Substitutions in a nanobody against a nucleoside phosphorylase

An arginine on a strand of the target lay among aromatic and polar side chains of a nanobody, offering them a positive charge, hydrogen bond donors and a flat surface to rest against. The target was the pyrimidine/purine nucleoside phosphorylase from Rhodocyclales. All structures and binding outcomes here were predicted by computer, and none was measured.

The target sequence was: MTEKTLIEGVSVAKEANVYFGGKCVSHNLTLADGTRKSVGVVLPATLTFTTASPEVMEIVAGACSVRMGGDAEWRSFEAGQTFKVAGSSSFDIQVVGSPMHYVCHFG

The starting nanobody was: QVQLQESGGGLVQAGGSLRLSCAVSGIDFSILNMYWYRQAPGKQRELVAIILKGGDTKYADSAKGRFTISRDNTKNTVYLQMDNLKPEDTAVYYCNADRGRDFYWGQGTQVTVSS

Co-folded model of the target and the binder:
Amino acid sequence: MTEKTLIEGVSVAKEANVYFGGKCVSHNLTLADGTRKSVGVVLPATLTFTTASPEVMEIVAGACSVRMGGDAEWRSFEAGQTFKVAGSSSFDIQVVGSPMHYVCHFG
Amino acid sequence: QVQLQESGGGLVQAGGSLRLSCAVSGIDFSILNMYWYRQAPGKQRELVAIILKGGDTKYADSAKGRFTISRDNTKNTVYLQMDNLKPEDTAVYYCNADRGRDFYWGQGTQVTVSS
């Protein structure tokens, strides 16, 4: 029943979030019920993100590898999969070849 | 490091007014978008009002005409003026801020509106 490629009825922040010199770009969304998300793209790169609050990263297209802060092991994710990151934490993300597209669920 | 501290809640009779405050420390307040949410027992948390770093505001339908959000960048504080309060406004009110992907929540302040 979920609309897999569309998020409908949202307010979109016109100013993008630009990270790592443009290797990651996103826009914040506010849904009608006040839920907030972002949609973004990670270009081929290896980047380290820090978190203030918990996040769920949903991979929409492309693929990535992720290593949580403190871990030695990378885990692979592709379209349709998610990974969770605790608040006040970090993760490394690696995208190779093609851009990876995501939805970030805050909260 | 980053702290949001709500205050100004309490018990008030229907038709009355309250002004909530949220003081922010540990981060440059001027770059934050600020939000008020509320959550009544047994219900999902709902958006009440938004004030963006540029000053633009938005209100949920339940708040329009009765509540006013404002900010004072010199005091690093966002406010919610609540007028003509109704029993259905009873909830814990939460202050929230974002800087893009970084979200920060306060602990909440209880507002109870008696009939």

With each chain numbered sequentially, without an antibody scheme, that arginine was target Arg36. Around it sat the binder's Tyr35 in CDR1, Tyr37 in the framework, and Asn96, Asp98 and Phe103 in CDR3. Each candidate was made from the best design so far, the parent.

The first candidate changed binder arginine 101 to tyrosine, in CDR3, and ranked far lower. The arginine had lain against target Tyr19, Phe49 and Phe106, hydrogen bonded to the Thr50 backbone and formed a salt bridge with Glu55. Tyrosine gave no reliable pose, perhaps because a neutral ring could not replace that long, charged side chain.

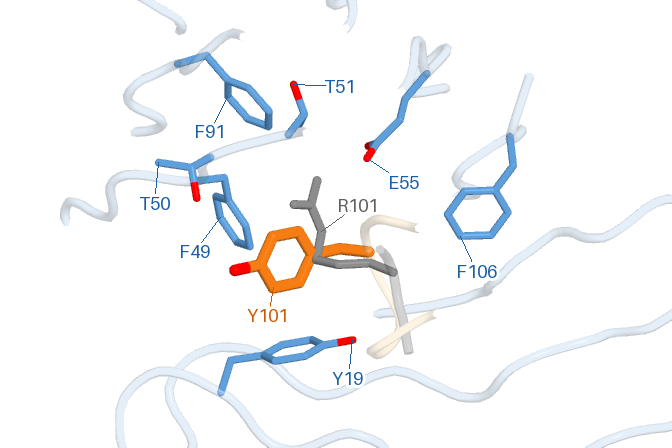
Arginine 101 (gray) to tyrosine (orange), with target residues including Tyr19, Phe49 and Glu55 in blue. Throughout, dashed lines are the polar contacts of just the one model drawn; a bond that most other predictions lack is treated as absent in the text.

Changing arginine 101 to lysine made the modelled interaction weaker. Lysine kept the same contacts, including the salt bridge to target Glu55, so these did not explain the loss. Arginine's flat guanidinium group may have suited the aromatic surroundings better.

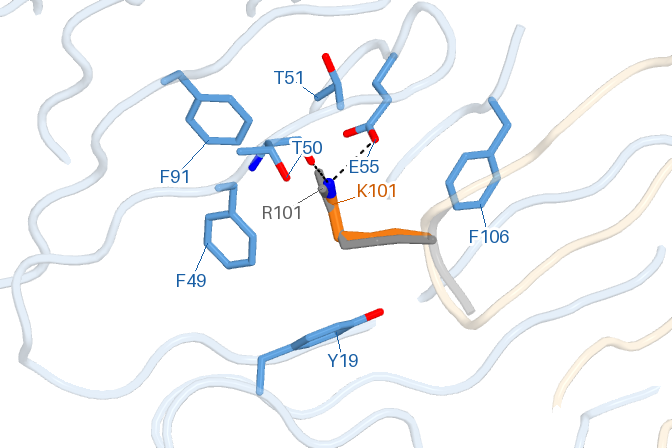
Arginine 101 to lysine, with target Tyr19, Phe49 and Glu55.

Next came tyrosine 35 to tryptophan with phenylalanine 103 to leucine, which ranked higher and became the parent. The larger ring at 35 reached target Thr30 as well as Arg36. Leucine stayed against target Arg36 and Phe106, and its backbone gained a hydrogen bond to Ser53, although binder Asp98 lost its salt bridge. Neither substitution could be credited alone.

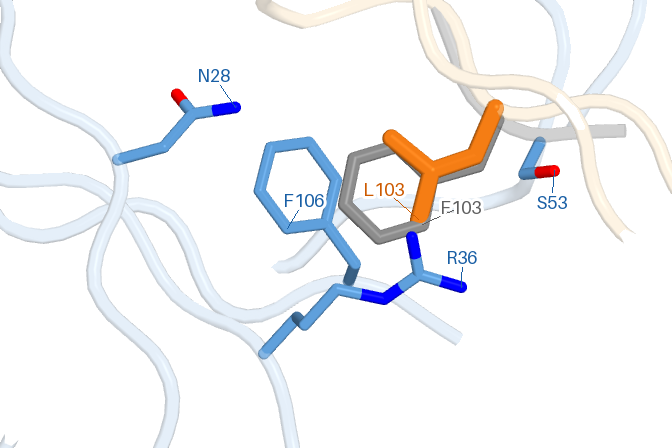
Phenylalanine 103 to leucine, with target Arg36, Ser53 and Phe106.

Glycine 100 to serine, paired with arginine 101 to tyrosine, came out far behind in the prediction. The glycine backbone had hydrogen bonded to target Asn28, but this candidate could not be placed with confidence. Tyrosine had already done comparable harm alone, leaving serine's effect unknown.

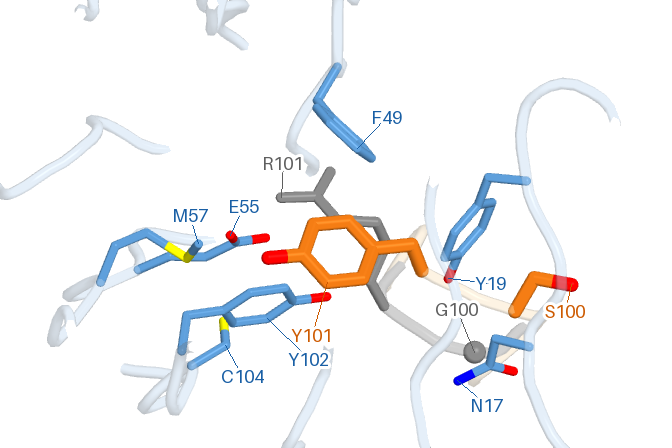
Glycine 100 to serine and arginine 101 to tyrosine, with target Asn17, Tyr19 and Glu55.

With glycine 100 to phenylalanine and aspartate 102 to threonine, the modelled interface deteriorated. Phenylalanine added contacts with target Asn17 and Tyr19, threonine settled against Ala52, which aspartate had only grazed, and binder Asp98 regained its salt bridge. However, binder Arg101 lost its hydrogen bond to the target's Thr50 backbone, so the additions may have shifted the loop unfavorably.

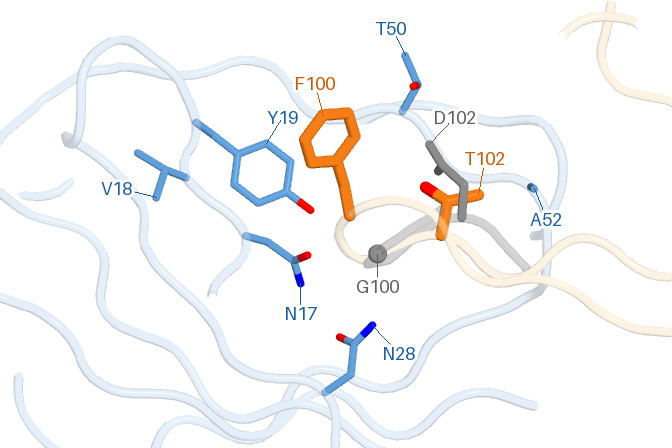
Glycine 100 to phenylalanine and aspartate 102 to threonine, with target Asn17, Tyr19 and Ala52.

Arginine 101 to tyrosine was then tried alone on the current parent, and ranked far lower. Again no dependable pose emerged. The substitutions at 35 and 103 had evidently not made the arginine dispensable.

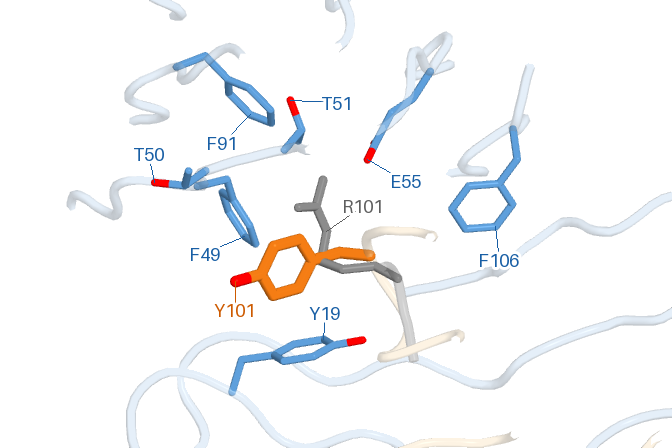
Arginine 101 to tyrosine, with target Phe49, Glu55 and Phe106.

Arginine 101 to tryptophan made the modelled interaction much weaker, leaving the binder's placement uncertain. Even among the target's aromatic residues, both rings tried here fared worse than lysine, suggesting a need for positive charge on a flexible chain that could reach target Glu55.

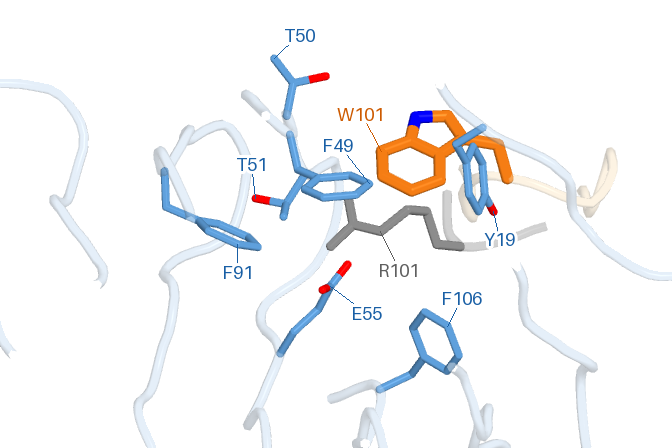
Arginine 101 to tryptophan, with target Tyr19, Phe49 and Glu55.

Aspartate 98 to glutamate came out ahead in the prediction and was carried forward. In the parent, aspartate had only brushed target Asn28 and Arg36. Glutamate hydrogen bonded to the former and made a salt bridge with the latter, probably because its extra methylene brought the charge within reach. Binder Arg101 meanwhile lost contact with target Phe106.

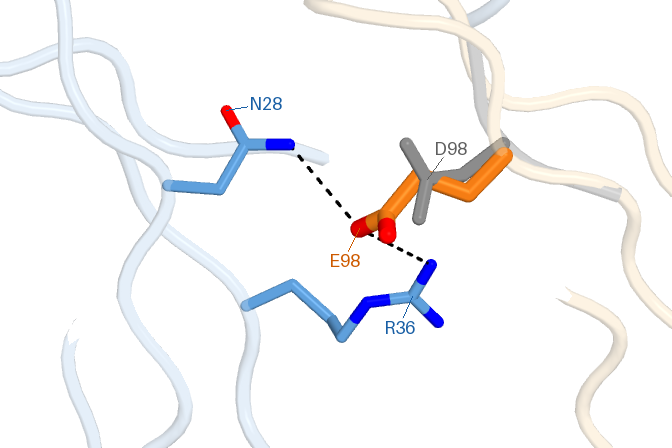
Aspartate 98 to glutamate, with target Asn28 and Arg36.

A candidate combining tryptophan 35 to glutamate with leucine 103 to arginine ranked far lower and had no trustworthy pose. Both original side chains had rested on target Arg36. Lost nonpolar packing, or repulsion between the arginines, could have been responsible.

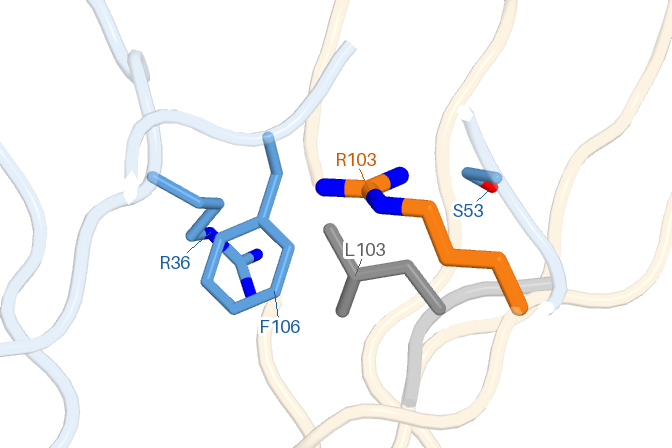
Leucine 103 to arginine, with target Arg36, Ser53 and Phe106.

After asparagine 96 to isoleucine and glutamate 98 to alanine, the modelled interface deteriorated sharply, and no convincing complex was predicted. Neither new side chain could supply the hydrogen bond or salt bridge that had engaged target Arg36, a plausible cause, though their shares could not be separated.

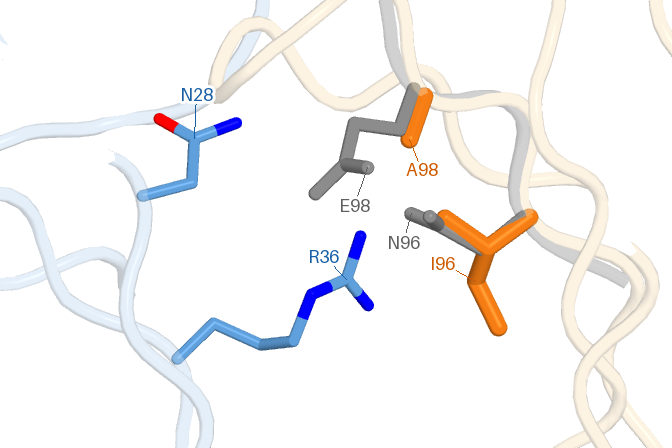
Asparagine 96 to isoleucine and glutamate 98 to alanine, overlaid on the parent's pose, with target Asn28 and Arg36.

Lysine 58 to histidine, in CDR2, together with leucine 103 to phenylalanine, ranked about level with the parent, which was retained. The hydrogen bonds from 58 to target Ser11 and from 103 to Ser53 disappeared. Phenylalanine still lay against target Arg36 and Phe106, and binder Arg101 recovered its contact with Phe106. Either both substitutions mattered little or their effects cancelled.

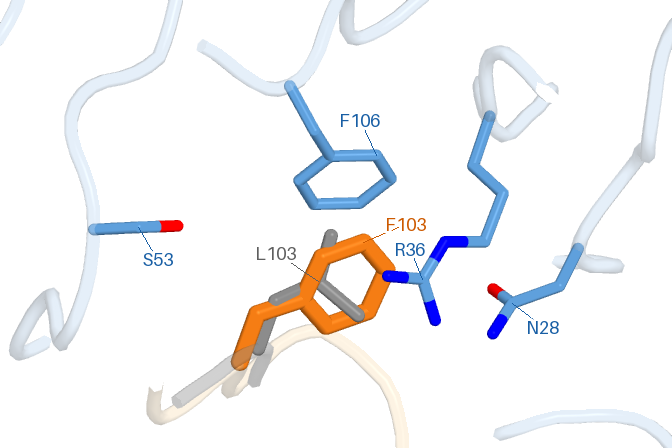
Leucine 103 to phenylalanine, with target Arg36, Ser53 and Phe106.

Glycine 100 to threonine with leucine 103 to aspartate came out far behind in the prediction. With no reliable pose to inspect, the reasons were conjectural: a branched side chain may have strained the loop at 100, or aspartate may have been too short and polar to cover target Phe106.

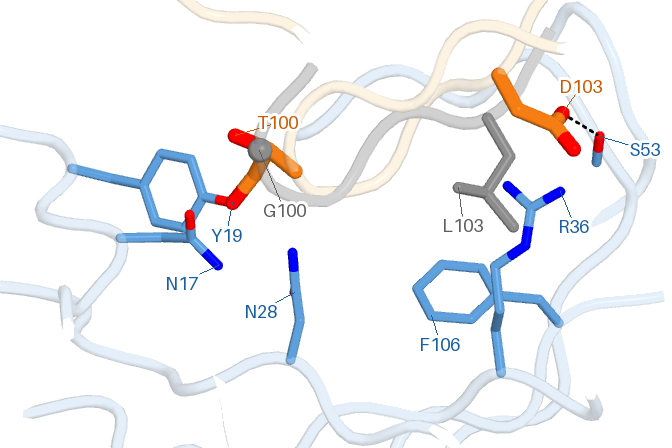
Glycine 100 to threonine and leucine 103 to aspartate, with target Asn28, Arg36 and Phe106.

Leucine 103 to threonine, on its own, made the modelled interaction much weaker. Threonine added a side-chain hydrogen bond to target Ser53 but gave up the packing against Arg36 and Phe106, and binder Glu98 lost its bond to target Asn28. Hydrophobic bulk, which leucine and phenylalanine shared, appeared to matter more here than an added polar contact.

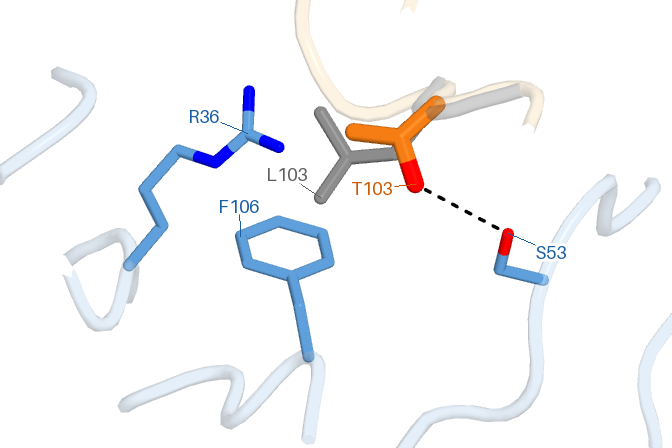
Leucine 103 to threonine, with target Arg36, Ser53 and Phe106.

The substitution of asparagine 96 to glutamine ranked far lower. Both amides hydrogen bonded to target Arg36, so the contacts left this large drop unexplained. An extra methylene, helpful at 98, was costly here.

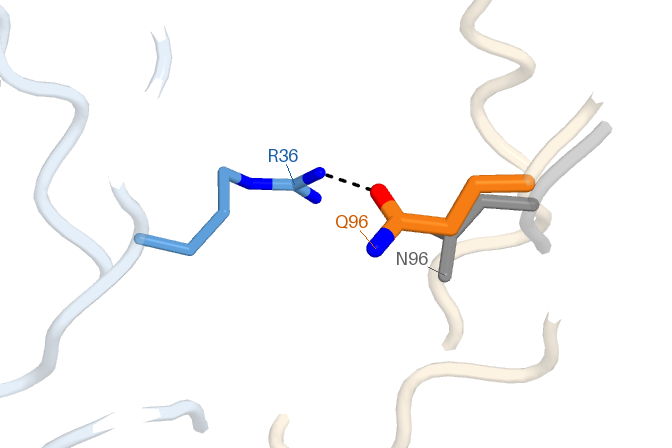
Asparagine 96 to glutamine, with target Arg36.

With tryptophan 35 to threonine, the modelled interface deteriorated greatly. The broad indole had covered target Thr30 and Arg36, whereas threonine scarcely reached Arg36. New packing between binder Glu98 and target Asn28 apparently could not make up for the missing ring.

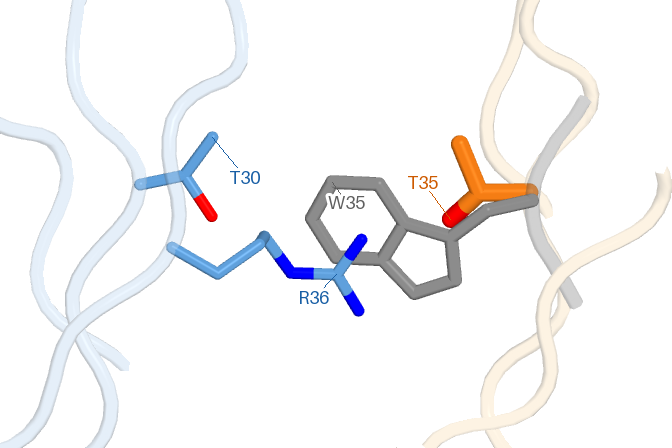
Tryptophan 35 to threonine, with target Thr30 and Arg36.

Changing aspartate 102 to tryptophan made the modelled interaction stronger, and this candidate became the parent. Aspartate had touched target Ala52 while holding its negative charge near Glu55. Tryptophan spread across target Tyr19, Thr51 and Ala52 and hydrogen bonded to both the backbone and side chain of Thr50, while binder Arg101 again met target Phe106. Both the wider contact and relief of repulsion probably contributed.

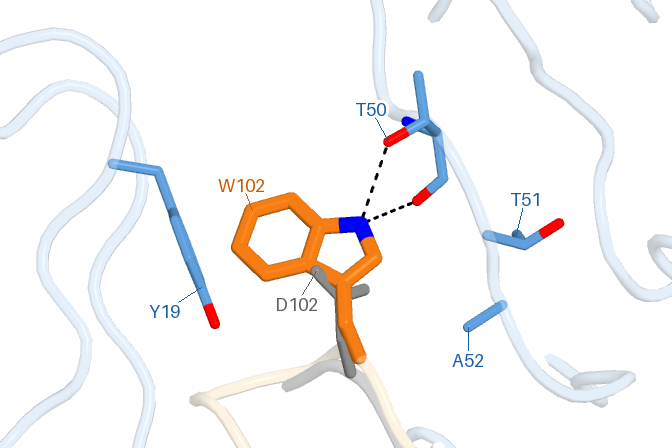
Aspartate 102 to tryptophan, with target Tyr19, Thr50, Thr51 and Ala52.

Tyrosine 104 to asparagine, also in CDR3, ranked far lower. Asparagine still touched target Ala52, but the neighboring binder Trp102 lost its packing on target Tyr19 and its hydrogen bonds to Thr50. The tyrosine may therefore have helped hold the loop in position.

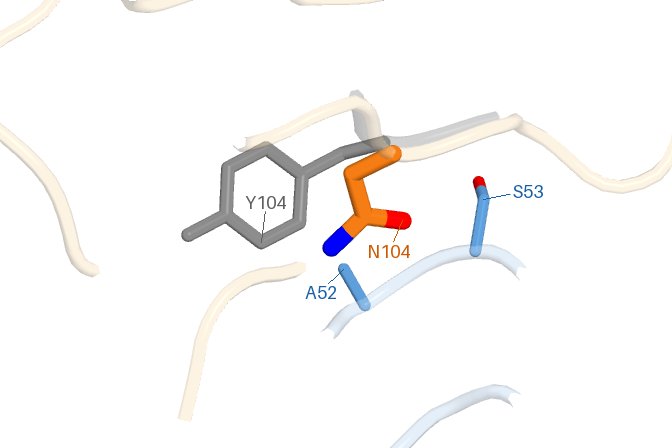
Tyrosine 104 to asparagine, with target Ala52 and Ser53.

The best design overall carried tyrosine 35 to tryptophan, aspartate 98 to glutamate, aspartate 102 to tryptophan and phenylalanine 103 to leucine. It ranked far higher than the start, and its interface was predicted with confidence.

Its sequence was: QVQLQESGGGLVQAGGSLRLSCAVSGIDFSILNMWWYRQAPGKQRELVAIILKGGDTKYADSAKGRFTISRDNTKNTVYLQMDNLKPEDTAVYYCNAERGRWLYWGQGTQVTVSS

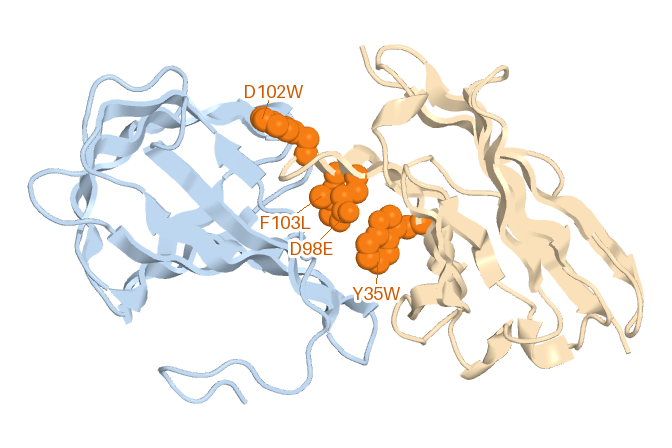
The final complex, with the target in pale blue, the binder in pale orange and the substituted side chains as orange spheres.

The predictions favored a binder that enclosed target Arg36 with a large aromatic residue at 35, asparagine at 96, glutamate at 98 and a bulky hydrophobic residue, leucine or phenylalanine, at 103. For the patch around target Tyr19, Thr50 and Glu55, they favored arginine at 101, tryptophan at 102 and a supporting tyrosine at 104. Glycine remained the cautious choice at 100, although it was never replaced alone. Binder Tyr37, Leu47 and Lys53 also made contacts but went untested.

The predictions argued against aromatic rings at 101, small polar side chains at 35, 103 or 104, a longer amide at 96, negative charge at 102 near target Glu55, and stripping away the polar partners of target Arg36.